Mutating a minibinder against a plant glutaredoxin domain

A cysteine, the second of an adjacent pair, sits where a loop meets a helix on the target, a glutaredoxin domain-containing protein from flowering plants (Mesangiospermae). The site also offers nonpolar helical surface, an arginine and a glutamate.

Target sequence: MAKAMTLNSEASSSSSSSAAAAAAMKLEKTYEIVTHLASSNAVVLFSISGCCMCTVAKRLLFSLGVGPTIVELDHHVAGREIQAVLFQLSSNGQHQTVPAIFVGGKFLGGIETLMACHINGTLVPLLKDAGALWL

The starting minibinder, 87 residues long: SEEIESQLRQLKRLLKRYVKRFGVDEEELEEILEEVEESDDPEYAARRLRRLLADRVDDPGRELIFELFEAYWEAVQRRRRLKKRSQ

Computed backbone of the complex, before any changes:
């Protein structure tokens, strides 16, 4: 009864547990990479080459006088893992995980959030608070 | 490819959303985008778009619409290049 519940159990159980532990450690390390990038830079833009929405995000930020730290995921050794972390951060992850924008160490969102914040007048104050822009 | 078509659909959807916020006729925007798809030269379409937005000078979305339009044209050109290479 209780012994069966402790399930020290089967070799496949042991094998699965080891692989799951390695995957969890890698994901946690990847989350730390993203968090460090976000906290170390006023604005971080995660991007993929050839993504039209990433180009729009870059141009919007440049037009405001902001030079974001750009991370090109298709050229990054951990790019796929970073995409998985970004997907988990997105409550809206309907279409794509990029562009993903961080401002002042906090996840802002994707292209629709960036555009909405610009239109409603909250983006420039957020950029100023992060030290990315002086108006 | 399917990826570029998806990007074109998203760009068109965003363009329609933001021009609608400025009271621009969605049907006229569709005509402009069709001209972009049919021509190698977007200048006529761009002039039409500029005229539609001419009275919206203090709106922060105006430049955003032009950024989306330019991205749309670039995506159309990329689709054309991909189709040529597959033939």
């Amino acid at each position: 009864m209780a012994k069966a519940m402790t399930l020290n159990s089967e070799a496949s159980s042991s094998s699965s547990s080891s692989a799951a532990a390695a995957a969890a450690m890698k994901l946690e390390k990847t989350y730390e990479i993203v968090t460090h990038l976000a906290s170390s830079n006023a604005v971080v833009l995660f991007s993929i080459s050839g993504c039209c929405m990433c180009t729009v995000a870059k141009r919007l930020l440049f037009s405001l006088g902001v030079g974001p730290t750009i991370v090109e995921l298709d050229h990054h050794v951990a790019g796929r893992e970073i995409q998985a972390v970004l997907f988990q951060l997105s409550s809206n992850g309907q279409h794509q995980t990029v562009p993903a924008i961080f401002v002042g160490g906090k996840f802002l969102g994707g292209i629709e959030t960036l555009m909405a914040c610009h239109i409603n007048g909250t983006l420039v104050p957020l950029l100023k608070d992060a030290g990315a822009l002086w108006l | 490819s399917e990826e570029i078509e998806s990007q074109l659909r998203q760009l068109k959807r965003l363009l329609k959303r933001y021009v609608k916020r400025f009271g621009v006729d969605e049907e006229e925007l569709e005509e402009i985008l069709e001209e972009v798809e049919e021509s190698d030269d977007p200048e006529y379409a761009a002039r039409r778009l500029r005229r539609l937005l001419a009275d919206r000078v203090d709106d922060p979305g105006r430049e955003l619409i032009f950024e989306l339009f330019e991205a749309y044209w670039e995506a159309v050109q990329r689709r054309r290049r991909l189709k040529k290479r597959s033939q």

The binder meets that cysteine, Cys52, and its surroundings with helix 1 (including positions 7 to 22) and helix 4 (including 60 to 78). Each round mutates the running best binder, initially the starting design. Every structure and outcome here comes from computation, not measurement.

What follows from Tyr18Lys and Gly61Ile, where the tyrosine rests on target Met115 and Ile119 and the glycine grazes Ile119? The predicted effect is negative. Lys18 keeps only Met115, Ile61 takes up Ile119, and helix 1 loses contacts with target Gln96 and Glu112. Lysine probably covers this nonpolar patch less well than a ring.

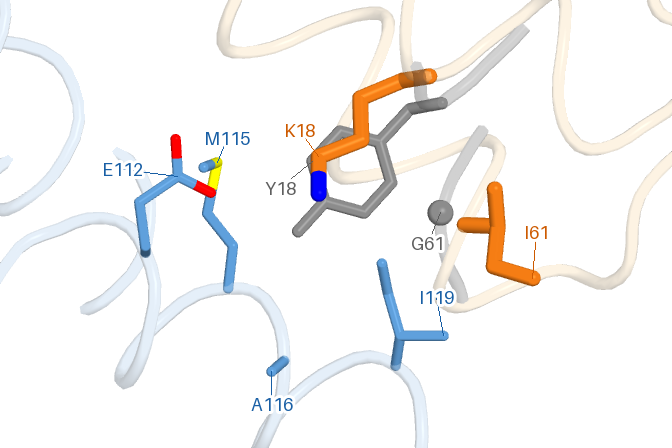
Tyr18Lys and Gly61Ile near target Met115 and Ile119, with old side chains gray, new ones orange and target residues blue. Each close-up shows one of several predicted models, with close polar atoms joined by dashes; the description keeps to bonds found in a majority of the models.

Binder Leu11 lies against target Cys52 and Met53, and binder Glu70 forms a salt bridge with target Arg59. How do Leu11Phe and Glu70Ile fare? The variant is far inferior by the score. Phe11 additionally reaches target Val56, but Ile70 finds no steady partner. The lost charge pair or crowding by the ring could be responsible.

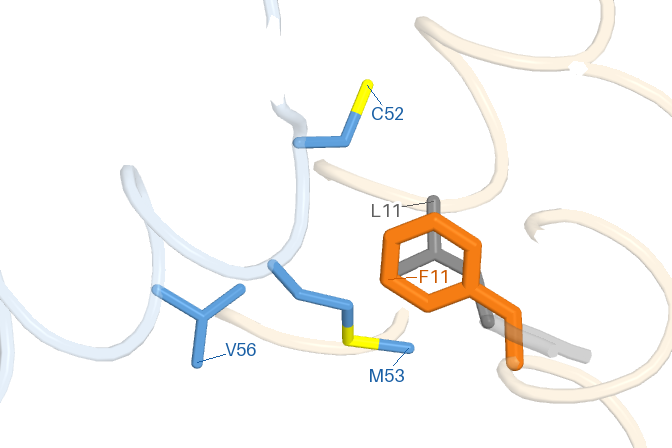
Leu11Phe beside target Cys52, Met53 and Val56.

What about Gln10His and Ala75Arg, when the glutamine touches target Met53 and hydrogen-bonds to Gln96, and the alanine skims Cys52? The predicted effect is strongly negative. His10 keeps only Met53. Arg75 settles on Cys52, while binder Gln7 and Arg78 lose their hydrogen bonds to the target backbone, suggesting a disturbed fit around the cysteines.

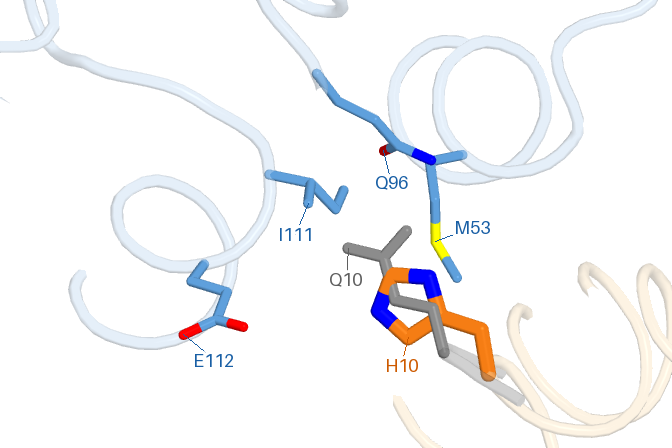
Gln10His among target Met53, Gln96, Ile111 and Glu112.

Binder Pro60 sits on target His118 and Ile119, and binder Arg78 bonds to the backbone of target Gly50. What do Pro60Ala and Arg78Gln do? The result is inferior by the score. Ala60 retains only His118, and Gln78 makes no lasting contact. Both replacements may simply lack the reach.

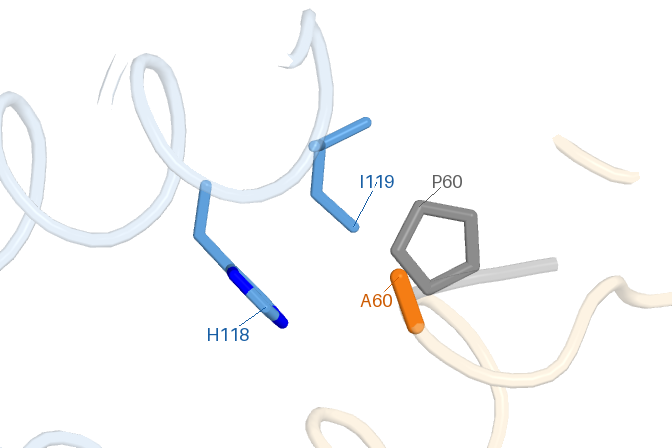
Pro60Ala next to target His118 and Ile119.

How does the design respond to Arg17Tyr and Leu68Ala, replacing a salt bridge partner of target Glu112 and a leucine seated on target Val56 and Met115? The predicted effect is sharply negative. No reliable binding arrangement emerges, so new contacts cannot be read. Removing a charge pair and nonpolar bulk together plausibly undermines both helices' fit.

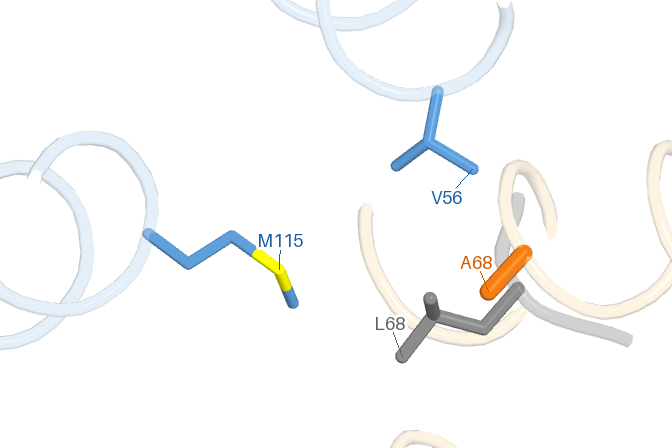
Leu68Ala with target Val56 and Met115.

Binder Pro60 contacts target His118 and Ile119, while binder Glu67 leans on target Arg59. What comes of Pro60Asp and Glu67Asp? By the score, this pair is far inferior. Asp67 gains a salt bridge to Arg59, but Asp60 moves to target Ser63, and helix 1 loses contacts with Cys52 and Gln96. A carboxylate may suit the proline's nonpolar seat poorly.

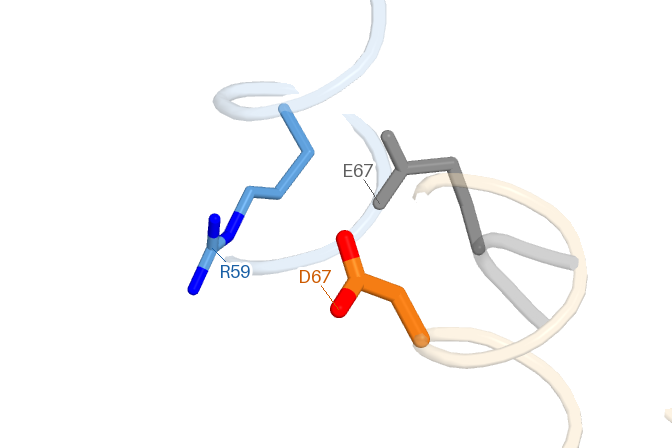
Glu67Asp facing target Arg59.

What happens with Gln7Asp and Arg17Lys, given that the glutamine bonds to the backbone of target Cys52 and the arginine pairs with target Glu112? The predicted effect is about neutral, and the starting design stays. Asp7 still touches Cys52 and bonds to target Gln96 instead, perhaps an even trade. Lys17 preserves the charge and the salt bridge.

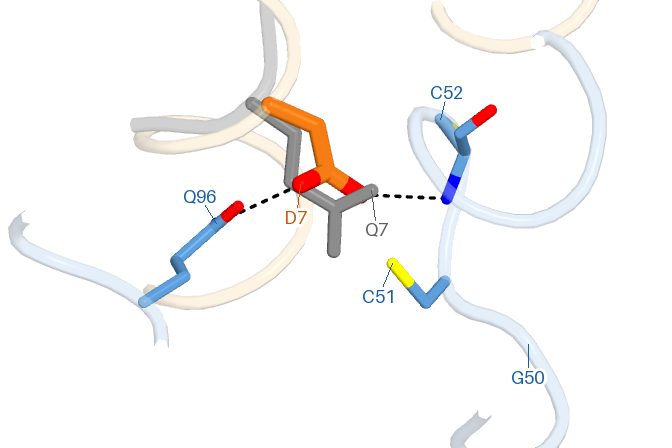
Gln7Asp near target Gly50, Cys51, Cys52 and Gln96.

Binder Arg21 only brushes target Ile119, whereas binder Leu68 spans target Val56 and Met115. Where do Arg21Glu and Leu68Ile lead? They give a design far inferior by the score. Glu21 has no stable contact, Ile68 loses Met115, and polar links to target Cys52 and Arg59 disappear. Isoleucine branches nearer the backbone than leucine, so shape may matter as much as hydrophobicity.

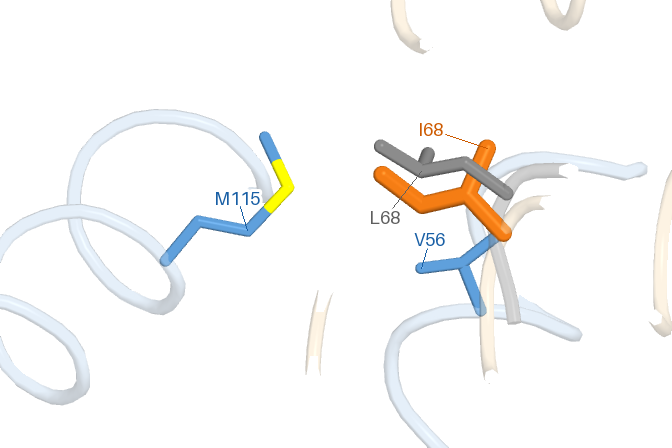
Leu68Ile against target Val56 and Met115.

What if Gln7Lys and Leu68Gln replace the residues meeting the target at Cys52 and at Val56 and Met115, respectively? The predicted effect is strongly negative. The binder can no longer be placed with confidence. Burying a polar amide on nonpolar surface is a likely cost, though the lysine may contribute.

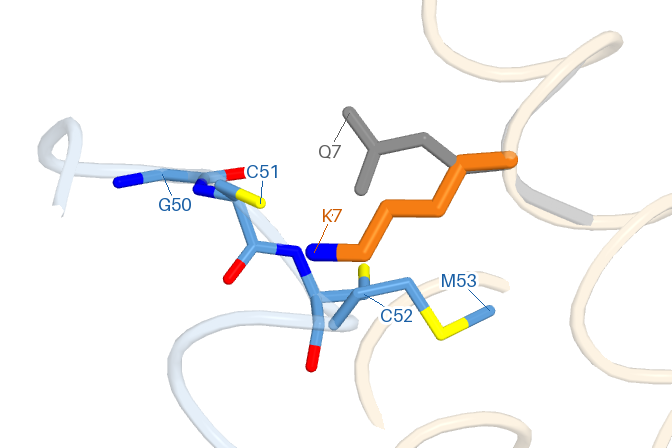
Gln7Lys, laid onto the earlier design's pose, near target Cys51, Cys52 and Met53.

Binder Leu64 nestles among target Leu60, Met115 and Ile119, and binder Ala71 just reaches target Val56 and Arg59. How do Leu64Gly and Ala71Met compare with the running best? They are far inferior by the score. Met71 engages target Thr55, Val56 and Arg59, but Gly64 hardly meets the surface. Glycine probably leaves a hollow and loosens the helix.

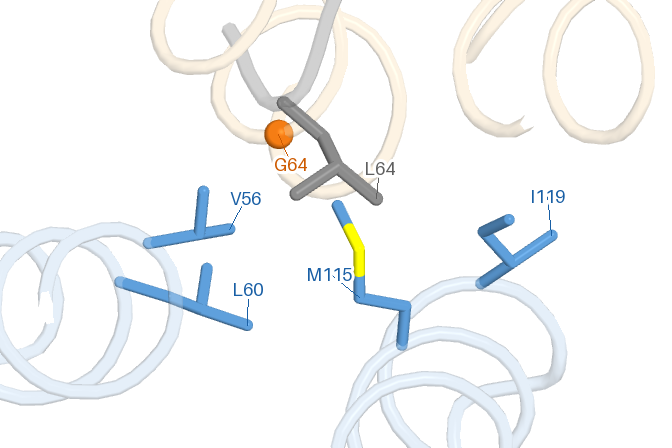
Leu64Gly amid target Val56, Leu60, Met115 and Ile119.

What results from Arg13Tyr and Leu64Pro, where the arginine pairs with target Glu112 and the leucine fills that same nonpolar patch? The predicted effect is heavily negative. Tyr13 only grazes Glu112, and Pro64 touches target Leu60 and His118 without Met115 or Ile119. Proline, lacking a backbone amide hydrogen, may also distort helix 4.

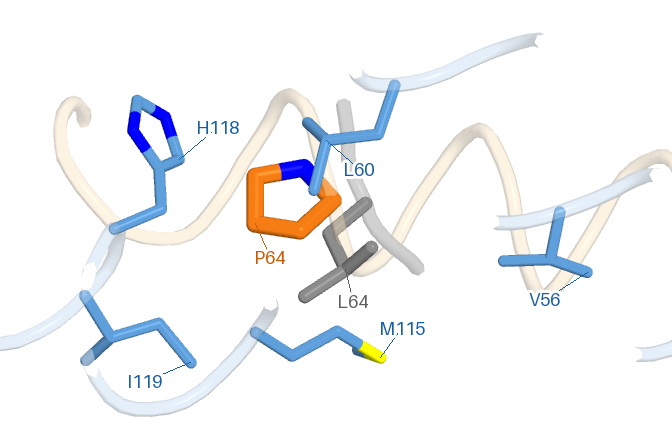
Leu64Pro with target Leu60, Met115, His118 and Ile119.

Binder Gln7 bonds to target Cys52, and binder Leu14 lies on target Met53 and Glu112. What is the effect of Gln7His and Leu14Val? This variant proves far inferior by the score. It has no dependable modelled placement, so contacts offer no explanation. A ring may fit badly beside the cysteines, and valine tends to destabilize helices.

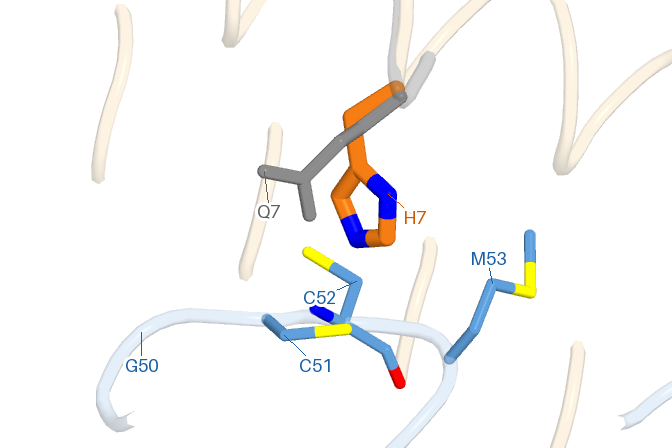
Gln7His, superimposed on the earlier design's pose, by target Cys51, Cys52 and Met53.

How do Gln7Asn and Gln10Met play out, when these glutamines hydrogen-bond to target Cys52 and Gln96, respectively? The predicted effect is strongly negative. Asn7 touches Cys52 and Met10 touches Met53, but both bonds vanish, as do helix 4's polar links from Glu70 to target Arg59 and from Arg78 to target Gly50. The combined loss probably accounts for the drop.

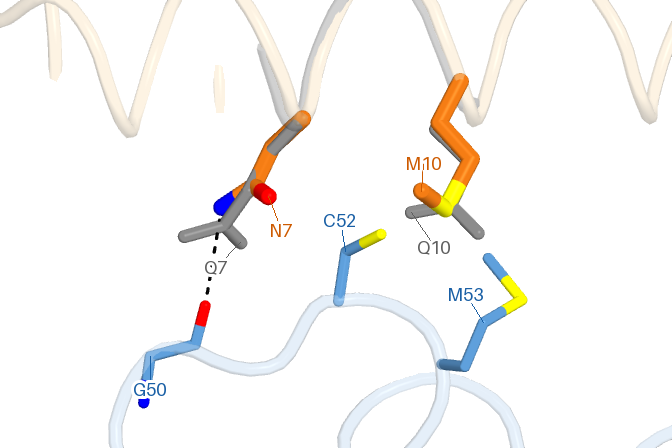
Gln7Asn and Gln10Met near target Gly50, Cys52 and Met53, with the old binder laid onto the new pose.

Binder Gln10 meets target Met53 and Gln96, and binder Tyr18 covers target Met115 and Ile119. What follows from Gln10Glu and Tyr18Trp? The predicted effect is positive, making this the running best. Trp18 extends over target Ala116 too, binder Phe22 meets Ile119, and binder Glu63 bonds to target Ser63 and His118. Glu10 keeps Met53 but loses Gln96 and sits near the like-charged target Glu112. The broader ring may outweigh that repulsion, although neither mutation is tested alone.

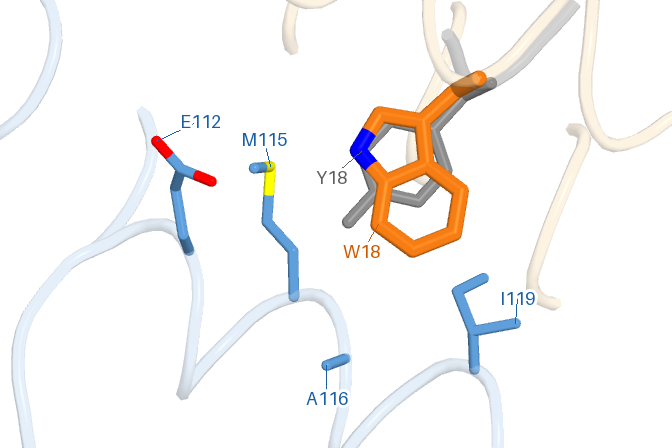
Tyr18Trp beside target Glu112, Met115, Ala116 and Ile119.

On this new background, what do Arg13His and Ala71Gln do, replacing a salt bridge to target Glu112 and light contact with target Val56 and Arg59? The design is about level by the score, and neither is kept. His13 hydrogen-bonds to Glu112, and Gln71 rests on target Cys52 and Thr55. Both positions appear to allow some variation.

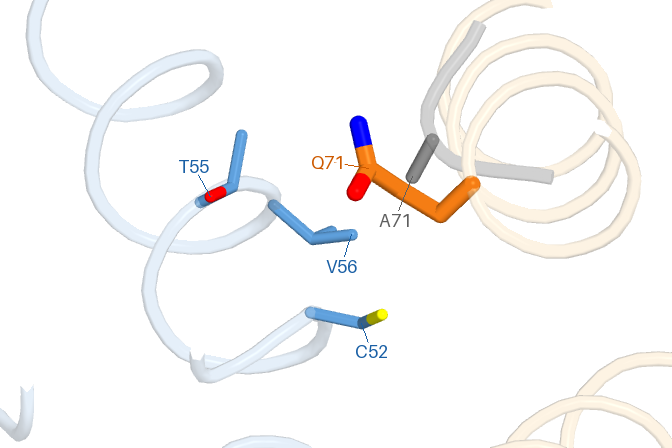
Ala71Gln near target Cys52, Thr55 and Val56.

Binder Leu14 now contacts target Met53, Glu112 and Met115, and binder Arg17 pairs with Glu112. How do Leu14Ser and Arg17Lys fare? The variant is superior by the score and becomes the running best. Ser14 makes only faint contact, which does not itself explain the gain. Lys17 holds the salt bridge while binder Arg13 lets go. Binder Glu10 trades its closeness to Glu112 for a bond to target Gln96, binder Gln7 reaches target Cys51, and binder Pro60's backbone bonds to target His118. The smaller serine may let the binder settle differently.

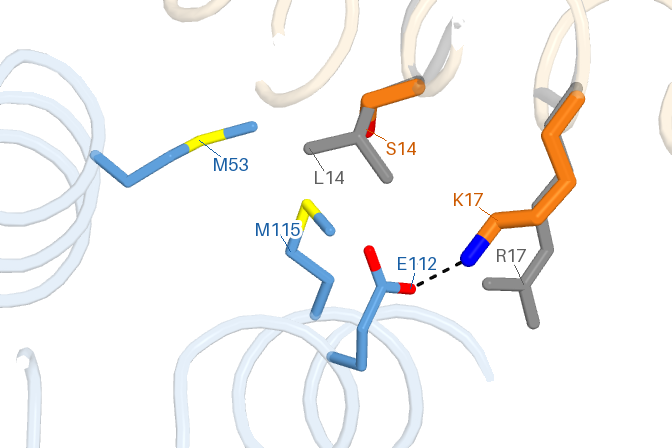
Leu14Ser and Arg17Lys with target Met53, Glu112 and Met115.

What comes of Glu10Asp and Ala71Asp, where the glutamate meets target Met53 and Gln96 and the alanine skims target Cys52, Val56 and Arg59? The predicted effect is sharply negative. The modelled complex is too uncertain to interpret. Asp10 may be too short, and Asp71 may force a charge against nonpolar surface.

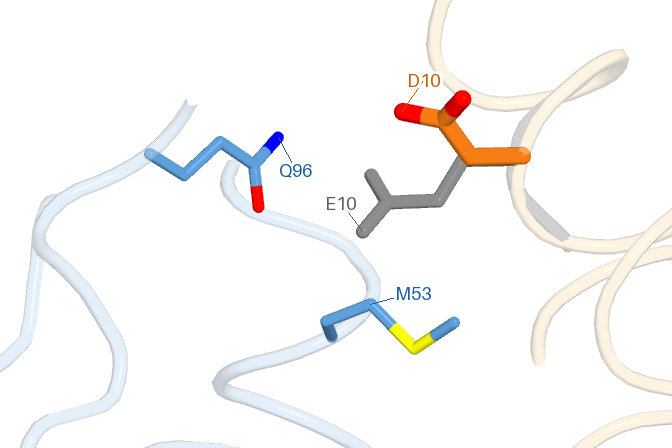
Glu10Asp, placed on the earlier design's pose, near target Met53 and Gln96.

Binder Gln7 now bonds to the backbone of target Gly50 and Cys52, and binder Glu10 to target Gln96. What happens with Gln7Ile and Glu10Asn? The outcome is far inferior by the score, with no trustworthy placement. Isoleucine's side chain cannot hydrogen-bond and asparagine is shorter than glutamate, so either could be the cause.

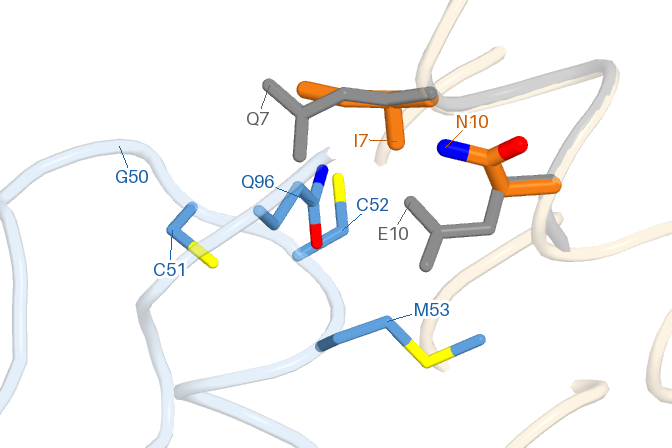
Gln7Ile and Glu10Asn, overlaid on the earlier design's pose, by target Gly50, Cys52, Met53 and Gln96.

The best design overall carries Gln10Glu, Leu14Ser, Arg17Lys and Tyr18Trp. It is superior to the start by the score, and its interface is confidently predicted.

Its sequence: SEEIESQLRELKRSLKKWVKRFGVDEEELEEILEEVEESDDPEYAARRLRRLLADRVDDPGRELIFELFEAYWEAVQRRRRLKKRSQ

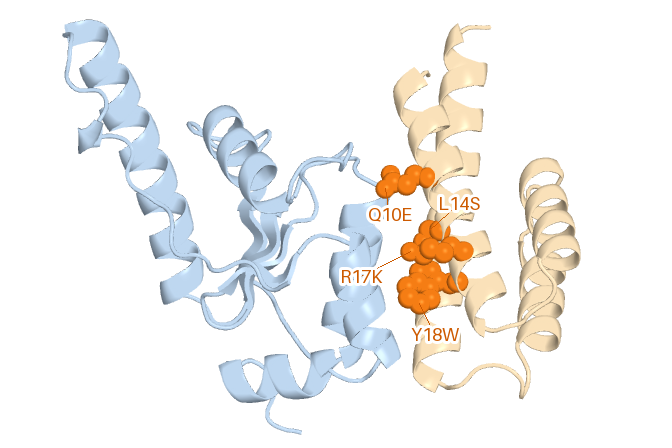
The final complex, with the target pale blue, the binder pale orange and the side chains that differ from the start as orange spheres.

Because the mutations come in pairs, the preferences of single positions are inferences. On the target's nonpolar surface, the predictions favor binder Leu64 and Leu68 over Val56, Met115 and Ile119, a broad aromatic at 18, and Pro60 beside target His118. Around the cysteines, they favor binder Leu11, a hydrogen-bonding glutamine at 7 (aspartate is tolerated), glutamate or glutamine at 10, and the long Arg78 reaching the target backbone.

They also favor opposite charges: lysine or arginine at binder position 17 for target Glu112, and acidic helix 4 residues such as Glu74 for target Arg59. Position 14 can be a small serine. The changes to avoid are those seen in designs predicted to do worse: shrinking, reshaping or polarizing the helix 4 leucines, trading the ring at 18 for lysine, shortening residue 10, and stripping hydrogen bonds from the target's cysteine loop without replacing them.